# Reading an antibody interface with a UPF0033 protein

The target is a UPF0033 domain-containing protein from Pseudoalteromonas, possibly a single domain of it: MSLFKTKNEEPKVIDLRGYQCPQLFVQFKWQLKSMCVGRIRFIYSDAQDISDVKRYLCGHSYHHACLNEGTFNYIEVHVTDV

The starting binder is an antibody Fv: VH: QVQLQESGPGLVKPSETLSLTCTVSGFSVSSGFWHWVRQAPGKGLEWLGVILGGESPFYNTPFTSRLTISVDTSKNQFSLKLSSVTAADTAVYYCARLDDEGDFHWGQGTLVTVSS VL: EIVLTQSPDFQSVTPKEKVTITCRASQSVQKSLHWYQQKPDQSPKLLIKHASTLVSGIPSRFSGSGSGTDFTLTINSLEAEDAATYYCQQIYLLPITFGQGTKLEIK

In silico complex, binder last:
């Protein structure tokens, strides 16, 4: 099995910590619409209300996971062809 | 196909509010990203902001205090209001739509002159 | 905000020669960069999308290349009708931004 595929599939990283609602949500949806196929990792802080982001992902059946890496929170979204 | 047409006054007095409307045909204004872009005479293109299907807009930083973008779903239109205008706001104003291919489709543009 | 810097600002070119215009982004935009042509009193016209995809109906003398931060628009064998101003645009991140433009004139 070739391992070169993992190098070419690094997620797009979008730092949402610079945005407040409602602009945070508009940037998030822009990223989903502009992604053809791939992974997007959204960075956010505990001070931000991302409930609308999570609701949207669930309501539109996006594969996603919430991750913590040290002091950073992430939502990783997998955009597929369909 | 989707058609975009700007309309509004071509002359606005300083300190007043510039107001433009983009009429959309061939697509619902409630389902898409609707942009305003302007170009001062002899200058480059300047992105003003976007509104997503009647949700809150995202404004370019210099305009956050003066710009309002809104949607009228009953008329299938979206609008621009820019308050406290000066001569620096004289420009051709374009409305635009981002399609599913990532392409911007532009209106024809309308010149707005800010003058006494 | 992602700043796009074009080079050159202005170029006077002999017909049938090759023209190269560059666009440099202040941070990676991957391939989310478009090229437009604008003639006087006209709306911008999309030439190249996603860095290198030629738009249907655009002459094959136009091509685009690059990814990340460094992008190039190339016109092979310039025609008189190519006299225009050219803009790069990134759609990677809001706010959307444009390069300052490159004006081409024909000698």
């Amino acid at each position: 099995m070739s391992l070169f595929k993992t190098k070419n599939e690094e997620p797009k990283v979008i730092d949402l910590r610079g945005y407040q609602c409602p602009q945070l949500f508009v940037q998030f949806k822009w990223q989903l619409k502009s992604m053809c196929v791939g992974r997007i990792r959204f960075i956010y802080s505990d001070a931000q209300d991302i409930s609308d982001v999570k609701r949207y992902l669930c309501g539109h059946s996006y594969h996603h996971a919430c991750l913590n890496e040290g002091t950073f929170n992430y939502i990783e979204v997998h955009v597929t062809d369909v | 196909q989707v058609q975009l047409q700007e309309s509004g006054p071509g002359l606005v007095k300083p300190s007043e509010t510039l107001s433009l409307t983009c009429t959309v045909s061939g697509f619902s204004v409630s389902s898409g990203f609707w942009h305003w872009v302007r170009q001062a005479p002899g200058k480059g293109l300047e992105w003003l902001g976007v509104i997503l299907g009647g949700e809150s807009p995202f404004y370019n930083t210099p305009f956050t205090s003066r710009l309002t973008i809104s949607v009228d779903t009953s008329k299938n239109q979206f609008s621009l209001k820019l308050s406290s205008v000066t001569a620096a706001d004289t420009a051709v104003y374009y409305c635009a739509r981002l399609d599913d291919e990532g392409d911007f489709h532009w209106g024809q543009g309308t010149l707005v002159t800010v003058s006494s | 905000e992602i700043v796009l810097t074009q080079s050159p600002d202005f170029q006077s070119v002999t017909p049938k020669e090759k023209v190269t215009i560059t666009c440099r982004a202040s941070q990676s935009v991957q391939k989310s960069l478009h090229w437009y042509q604008q003639k006087p009193d006209q709306s911008p016209k999309l030439l190249i999308k996603h860095a290198s995809t030629l738009v249907s109906g655009i002459p094959s003398r136009f091509s685009g290349s690059g990814s990340g931060t460094d992008f190039t628009l190339t016109i092979n064998s310039l025609e008189a009708e190519d006299a225009a101003t050219y803009y790069c645009q990134q759609i990677y991140l809001l706010p959307i931004t444009f390069g300052q433009g490159t004006k081409l004139e024909i000698k």

The site centres on a target helix running from about Pro22 to Ser34. Both antibody chains gather around its Trp30, while CDR-H2 covers the end near Gln23 and CDR-L3 reaches a neighbouring target strand at Lys12. Numbering is sequential along each chain, so it differs from standard antibody schemes. Every structure and outcome here is computed, and none is measured.

Each mutant is compared with the reference, the best design so far.

## CDR-H3 and the edges of the site

Problem: What does heavy-chain Gly102→His do to the starting design?

Solution: It is predicted to stabilize the complex, and this mutant becomes the reference. Glycine makes no lasting contact, whereas histidine hydrogen-bonds to the backbone of target Lys33 and rests against Ser34, Met35 and Cys36. A polar ring seems well suited to the end of a helix, where backbone groups are often free to pair.

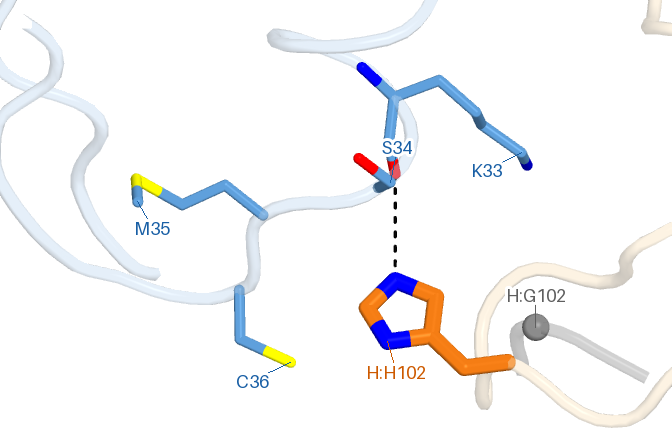
Heavy-chain Gly102→His beside target Lys33 to Cys36, with the old side chain gray, the new one orange and target residues blue. In every panel, a dashed line is a polar contact in that particular model; only those that persist from model to model count as bonds in the text.

Problem: How does light-chain Tyr92→Asp fare?

Solution: Predicted binding is about the same, so the reference stays. Aspartate forms a salt bridge with target Lys12 and keeps the backbone hydrogen bond to Gln31. It gives up tyrosine's packing against Lys12 and Ile14 and the backbone bond to Lys12, so gain and loss may cancel.

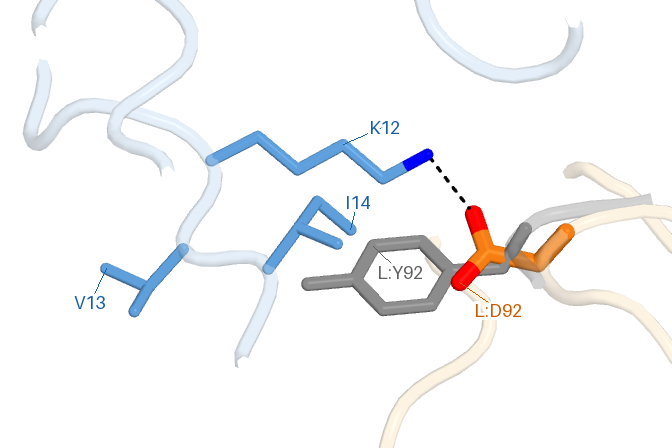
Light-chain Tyr92→Asp beside target Lys12, Val13 and Ile14.

Problem: What follows from heavy-chain Phe58→Thr + Tyr59→Ala?

Solution: The mutant is a far poorer predicted binder and is dropped. In the reference, Phe58 lies against target Tyr19, Gln23 and Val26, while its neighbour only grazes Gln23. The mutant cannot be placed reliably on the target, so there are no new contacts to explain the loss.

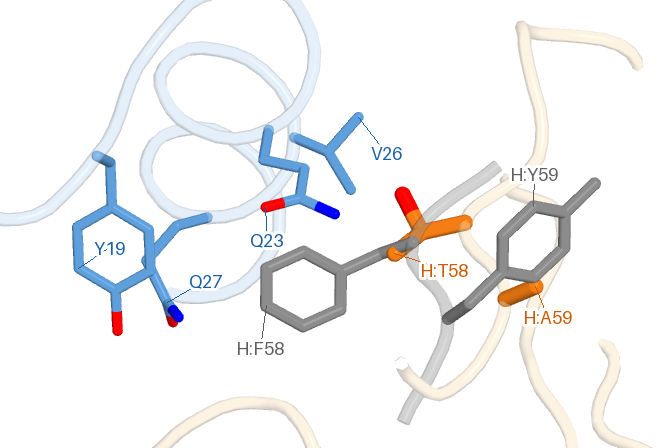
Heavy-chain Phe58→Thr + Tyr59→Ala with target Tyr19, Gln23, Val26 and Gln27.

## Around target Trp30 and Lys33

Problem: What happens with heavy-chain Ser56→Pro + Leu98→Phe?

Solution: This mutant is predicted to bind more tightly, and both edits enter the reference. Proline touches target Pro22, as serine does. In CDR-H3, leucine reaches only target Trp30, but the larger phenylalanine also covers Lys33 and Ser34. Elsewhere, heavy-chain Glu55 gains packing against target Phe25 and Lys29, and light-chain His50 against target Cys36. This pair alone cannot show which edit matters.

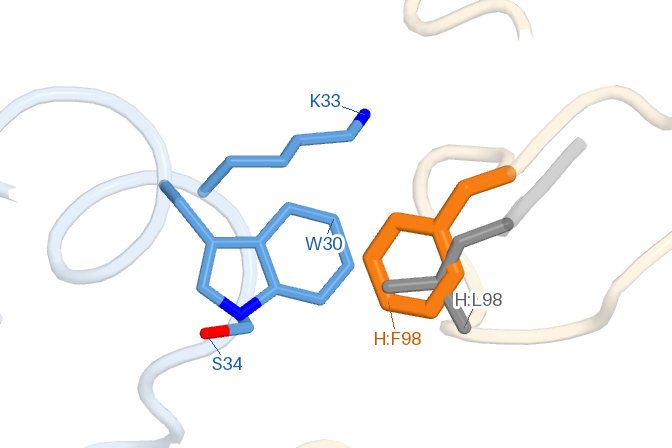
Heavy-chain Leu98→Phe with target Trp30, Lys33 and Ser34.

Problem: What does heavy-chain Phe98→Leu do, with Pro56 left in place?

Solution: It is predicted to destabilize the complex greatly, so Phe98 stays. Leucine keeps target Trp30 but loses Lys33 and Ser34, and the salt bridge from heavy-chain Asp100 to target Lys33 disappears too. This single edit isolates the value of phenylalanine in this background: its broad ring probably fills space that leucine leaves open.

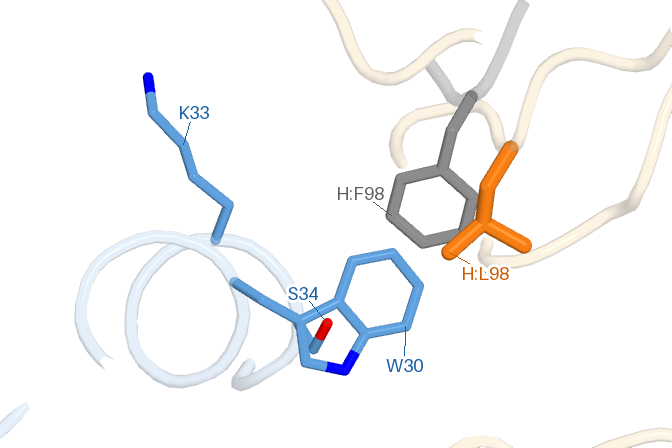
Heavy-chain Phe98→Leu with target Trp30, Lys33 and Ser34.

Problem: How does heavy-chain Asp100→Phe + light-chain Ile96→His compare?

Solution: It is predicted to bind far more weakly and is set aside. Phenylalanine cannot replace the salt bridge to target Lys33 and finds no stable partner. Histidine still meets target Trp30, though with a more polar surface than isoleucine. Heavy-chain His35 also loses target Trp30, and heavy-chain Phe98 loses target Lys33 and Ser34. Either edit could be responsible.

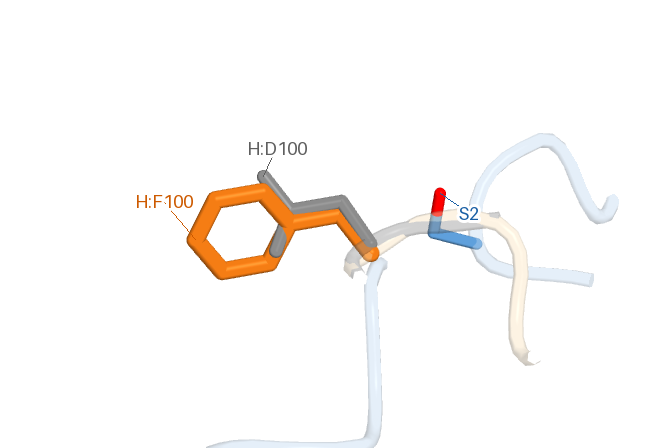
Heavy-chain Asp100→Phe with target Ser2, the old binder laid onto the new pose.

## Along the helix and the neighbouring strand

Problem: What comes of heavy-chain Glu55→Gly + light-chain Leu93→Ile?

Solution: The result is a better predicted binder and the new reference. Glycine gives up a salt bridge to target Lys29 and packing against Phe25 and Lys29, while isoleucine keeps leucine's contact with target Gln27. Meanwhile, heavy-chain Leu52 gains target Phe25, and both heavy-chain Pro56 and light-chain Leu94 gain target Val26. Closer hydrophobic packing may outweigh the lost charge pair, though neither edit can be credited alone.

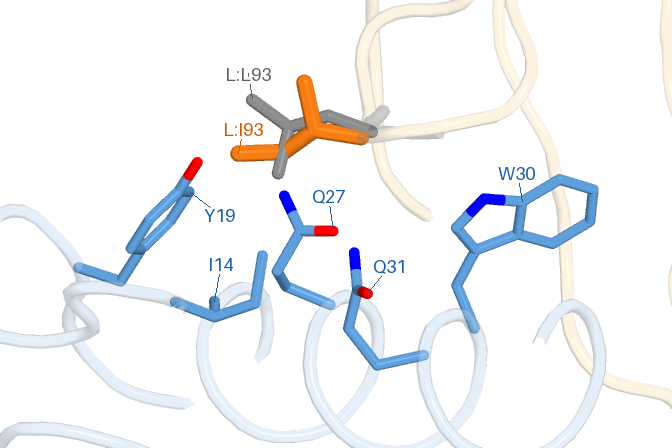
Light-chain Leu93→Ile among target Ile14, Tyr19, Gln27, Trp30 and Gln31.

Problem: What is the effect of heavy-chain His35→Phe + Phe98→Tyr?

Solution: Predicted binding hardly moves, and the reference holds. Old and new rings touch the same target residues: Trp30 from position 35, and Trp30, Lys33 and Ser34 from position 98. Other aromatics seem tolerated here, although heavy-chain His102 loses its hydrogen bond to the target backbone.

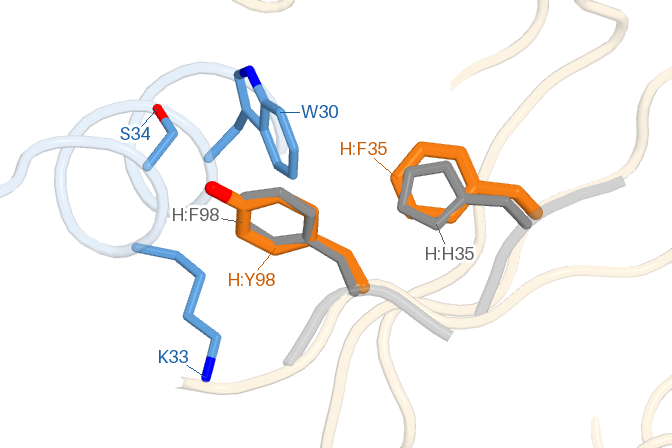
Heavy-chain His35→Phe + Phe98→Tyr with target Trp30, Lys33 and Ser34.

Problem: Where does light-chain His50→Tyr + Tyr92→Leu lead?

Solution: The mutant is predicted to bind worse and is not kept. Position 50, in CDR-L2, trades contact with target Cys36 for a hydrogen bond to the Ser34 backbone. Leucine at 92 still touches target Lys12 and bonds to Gln31, but lacks the backbone hydrogen bond to Lys12. That missing link to the strand may contribute.

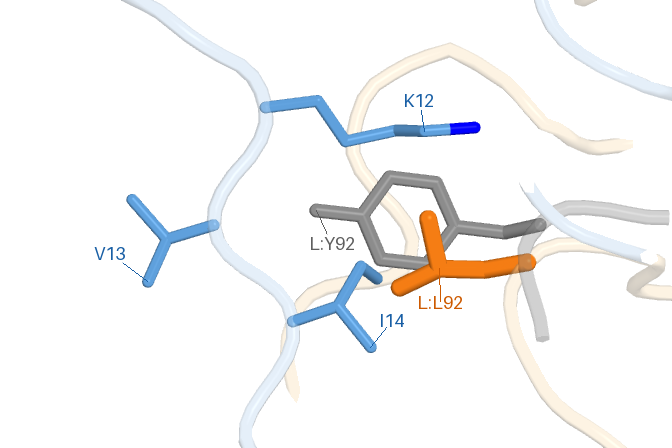
Light-chain Tyr92→Leu beside target Lys12, Val13 and Ile14.

Problem: What about heavy-chain His102→Gly + light-chain Ile93→Gly?

Solution: Together they are predicted to destabilize the complex severely, leaving the reference in place. Position 102 loses its hydrogen bond to target Lys33 and its packing against Ser34. Position 93 goes from resting on target Gln27 to merely brushing it. Both glycines remove contact surface and may loosen their loops.

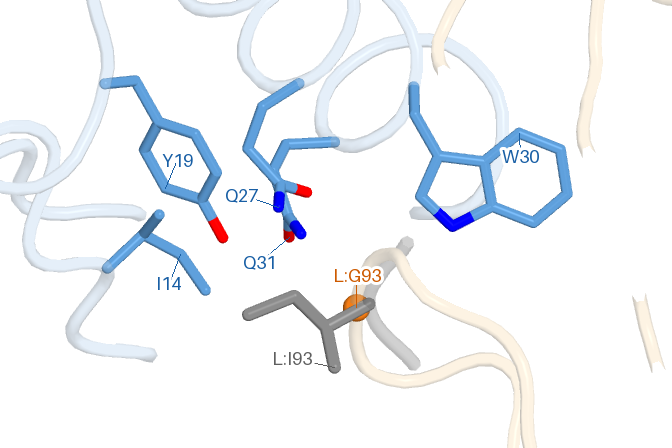
Light-chain Ile93→Gly among target Ile14, Tyr19, Gln27, Trp30 and Gln31.

## CDR-H2 and CDR-L3

Problem: How does heavy-chain Leu52→Ile + Phe58→Pro turn out?

Solution: It is predicted to bind about as well as the reference, which is retained. Isoleucine keeps target Val26 and Lys29 but loses Phe25. Proline only skims target Gln23, giving up phenylalanine's packing there and on Tyr19 and Val26. The contacts do not explain why this costs so little.

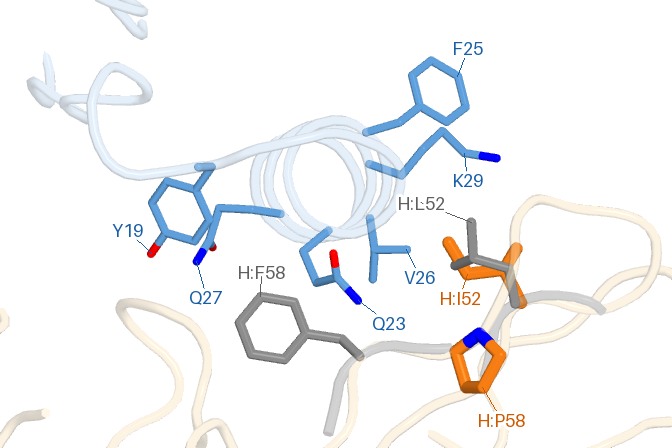
Heavy-chain Leu52→Ile + Phe58→Pro with target Tyr19, Gln23, Phe25, Val26 and Lys29.

Problem: What does heavy-chain Val50→Glu change?

Solution: It makes a much poorer predicted binder, so valine stays. Valine has only glancing contact with target Val26, and the mutant has no dependable modelled pose. One plausible cause is the cost of burying a longer, charged side chain near target Val26 and Trp30.

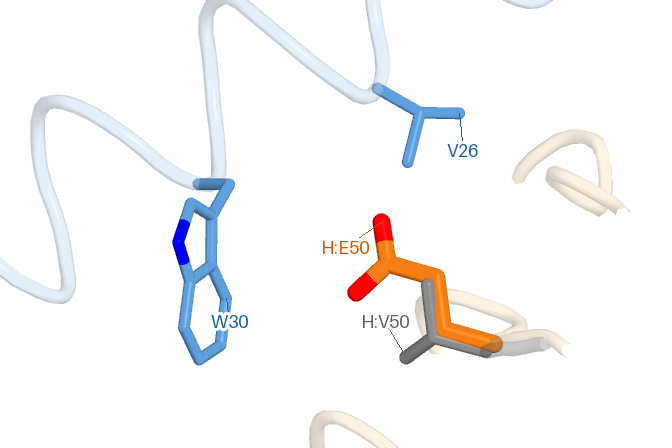
Heavy-chain Val50→Glu laid onto the earlier design's pose, with target Val26 and Trp30.

Problem: What results from heavy-chain Phe58→Gly + Phe104→Tyr?

Solution: The mutant is predicted to bind far worse and is discarded. Glycine gives up the packing against target Tyr19, Gln23 and Val26, and position 104 loses its faint contact with Trp30. Heavy-chain Phe98 also loses target Trp30 and Lys33. Since the mutant with proline at 58 is tolerated, the missing ring is unlikely to be the whole cause; loop flexibility or the new hydroxyl at 104 may matter.

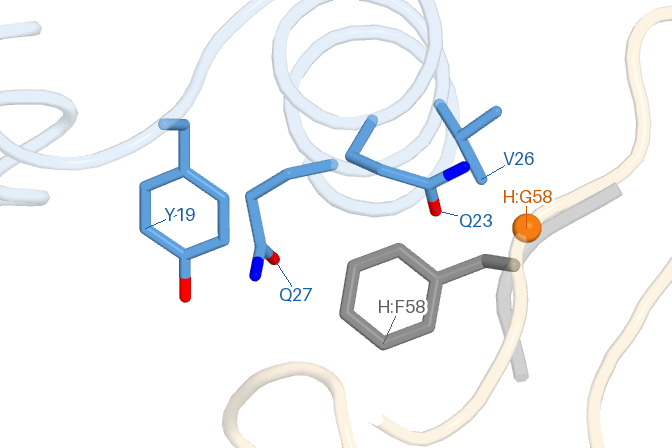
Heavy-chain Phe58→Gly with target Tyr19, Gln23, Val26 and Gln27.

Problem: How does heavy-chain Pro56→Ala + light-chain Ile96→Val perform?

Solution: Predicted binding is essentially level, and neither edit is adopted. Alanine makes lighter contact than proline with target Pro22 and Val26, but heavy-chain Pro57 picks up Pro22 and heavy-chain Tyr59 gains a backbone hydrogen bond to target Gln23, perhaps compensating. Valine, like isoleucine, sits against target Trp30.

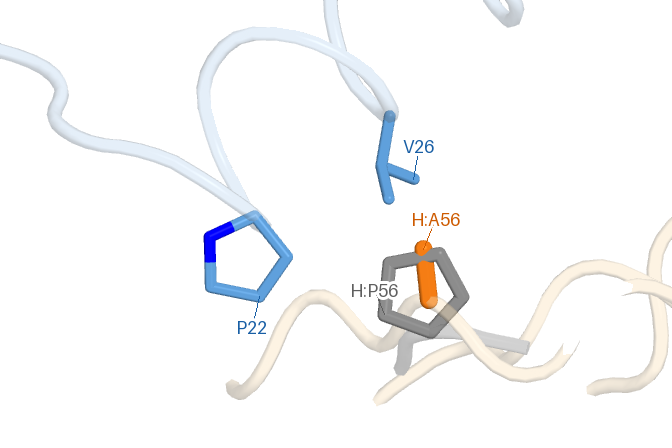
Heavy-chain Pro56→Ala with target Pro22 and Val26.

Problem: What does light-chain Tyr92→Leu + Ile96→Leu do?

Solution: This mutant is predicted to bind more weakly, so the reference stands. Leucine at 92 again lacks the backbone hydrogen bond to target Lys12. Position 96 still touches target Trp30, but light-chain Ile91 stops packing against that ring. Suspicion falls on Tyr92→Leu, shared by two poorer mutants, yet it is never tested alone. Aspartate loses the same bond without penalty, perhaps thanks to its salt bridge.

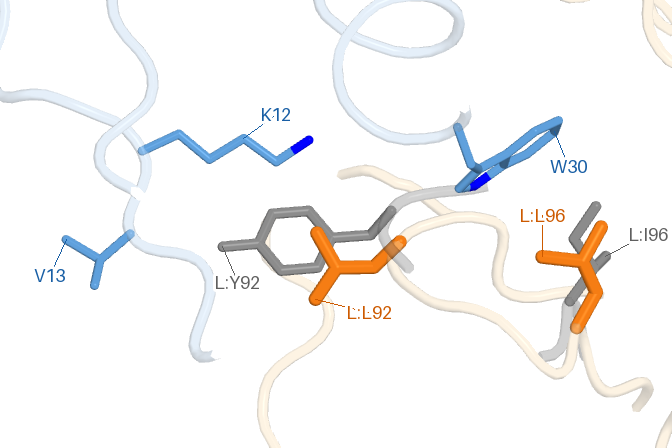
Light-chain Tyr92→Leu + Ile96→Leu with target Lys12, Val13 and Trp30.

## The whole interface

The best design carries heavy-chain Glu55→Gly + Ser56→Pro + Leu98→Phe + Gly102→His and light-chain Leu93→Ile. It is predicted to bind far better than the start, with a confidently modelled interface.

Its sequence is: VH: QVQLQESGPGLVKPSETLSLTCTVSGFSVSSGFWHWVRQAPGKGLEWLGVILGGGPPFYNTPFTSRLTISVDTSKNQFSLKLSSVTAADTAVYYCARFDDEHDFHWGQGTLVTVSS VL: EIVLTQSPDFQSVTPKEKVTITCRASQSVQKSLHWYQQKPDQSPKLLIKHASTLVSGIPSRFSGSGSGTDFTLTINSLEAEDAATYYCQQIYILPITFGQGTKLEIK

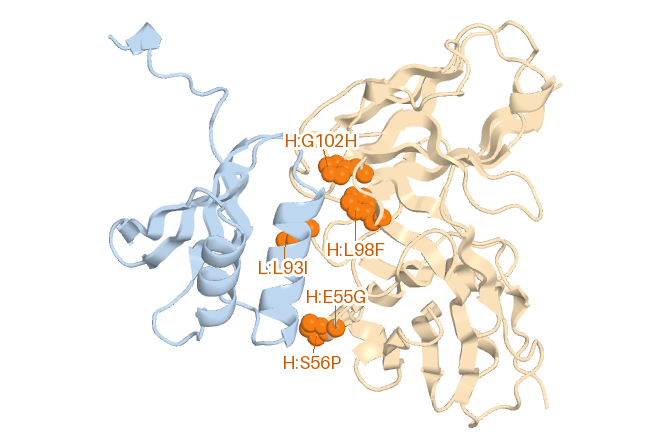
The final complex, with the target pale blue, the binder pale orange and side chains that differ from the start as orange spheres.

The predictions favor a binder that surrounds target Trp30 and covers the helix end beyond it. The clearest preferences are an aromatic ring at heavy-chain 98 and a histidine at heavy-chain 102 that bonds to the target backbone. Paired edits suggest, less firmly, keeping heavy-chain Asp100 opposite target Lys33, isoleucine at light-chain 93 against target Gln27, and isoleucine or valine at light-chain 96 against Trp30.

Around target Pro22, Phe25 and Val26, they favor nonpolar packing from heavy-chain 52, 56 and 58, with some freedom of shape. Beside target Lys12, light-chain 92 accepts tyrosine or aspartate.

They argue against glutamate at heavy-chain 50 and leucine at heavy-chain 98. On the weaker evidence of paired edits, they also disfavor leucine at light-chain 92, glycine at light-chain 93, and glycine or threonine at heavy-chain 58.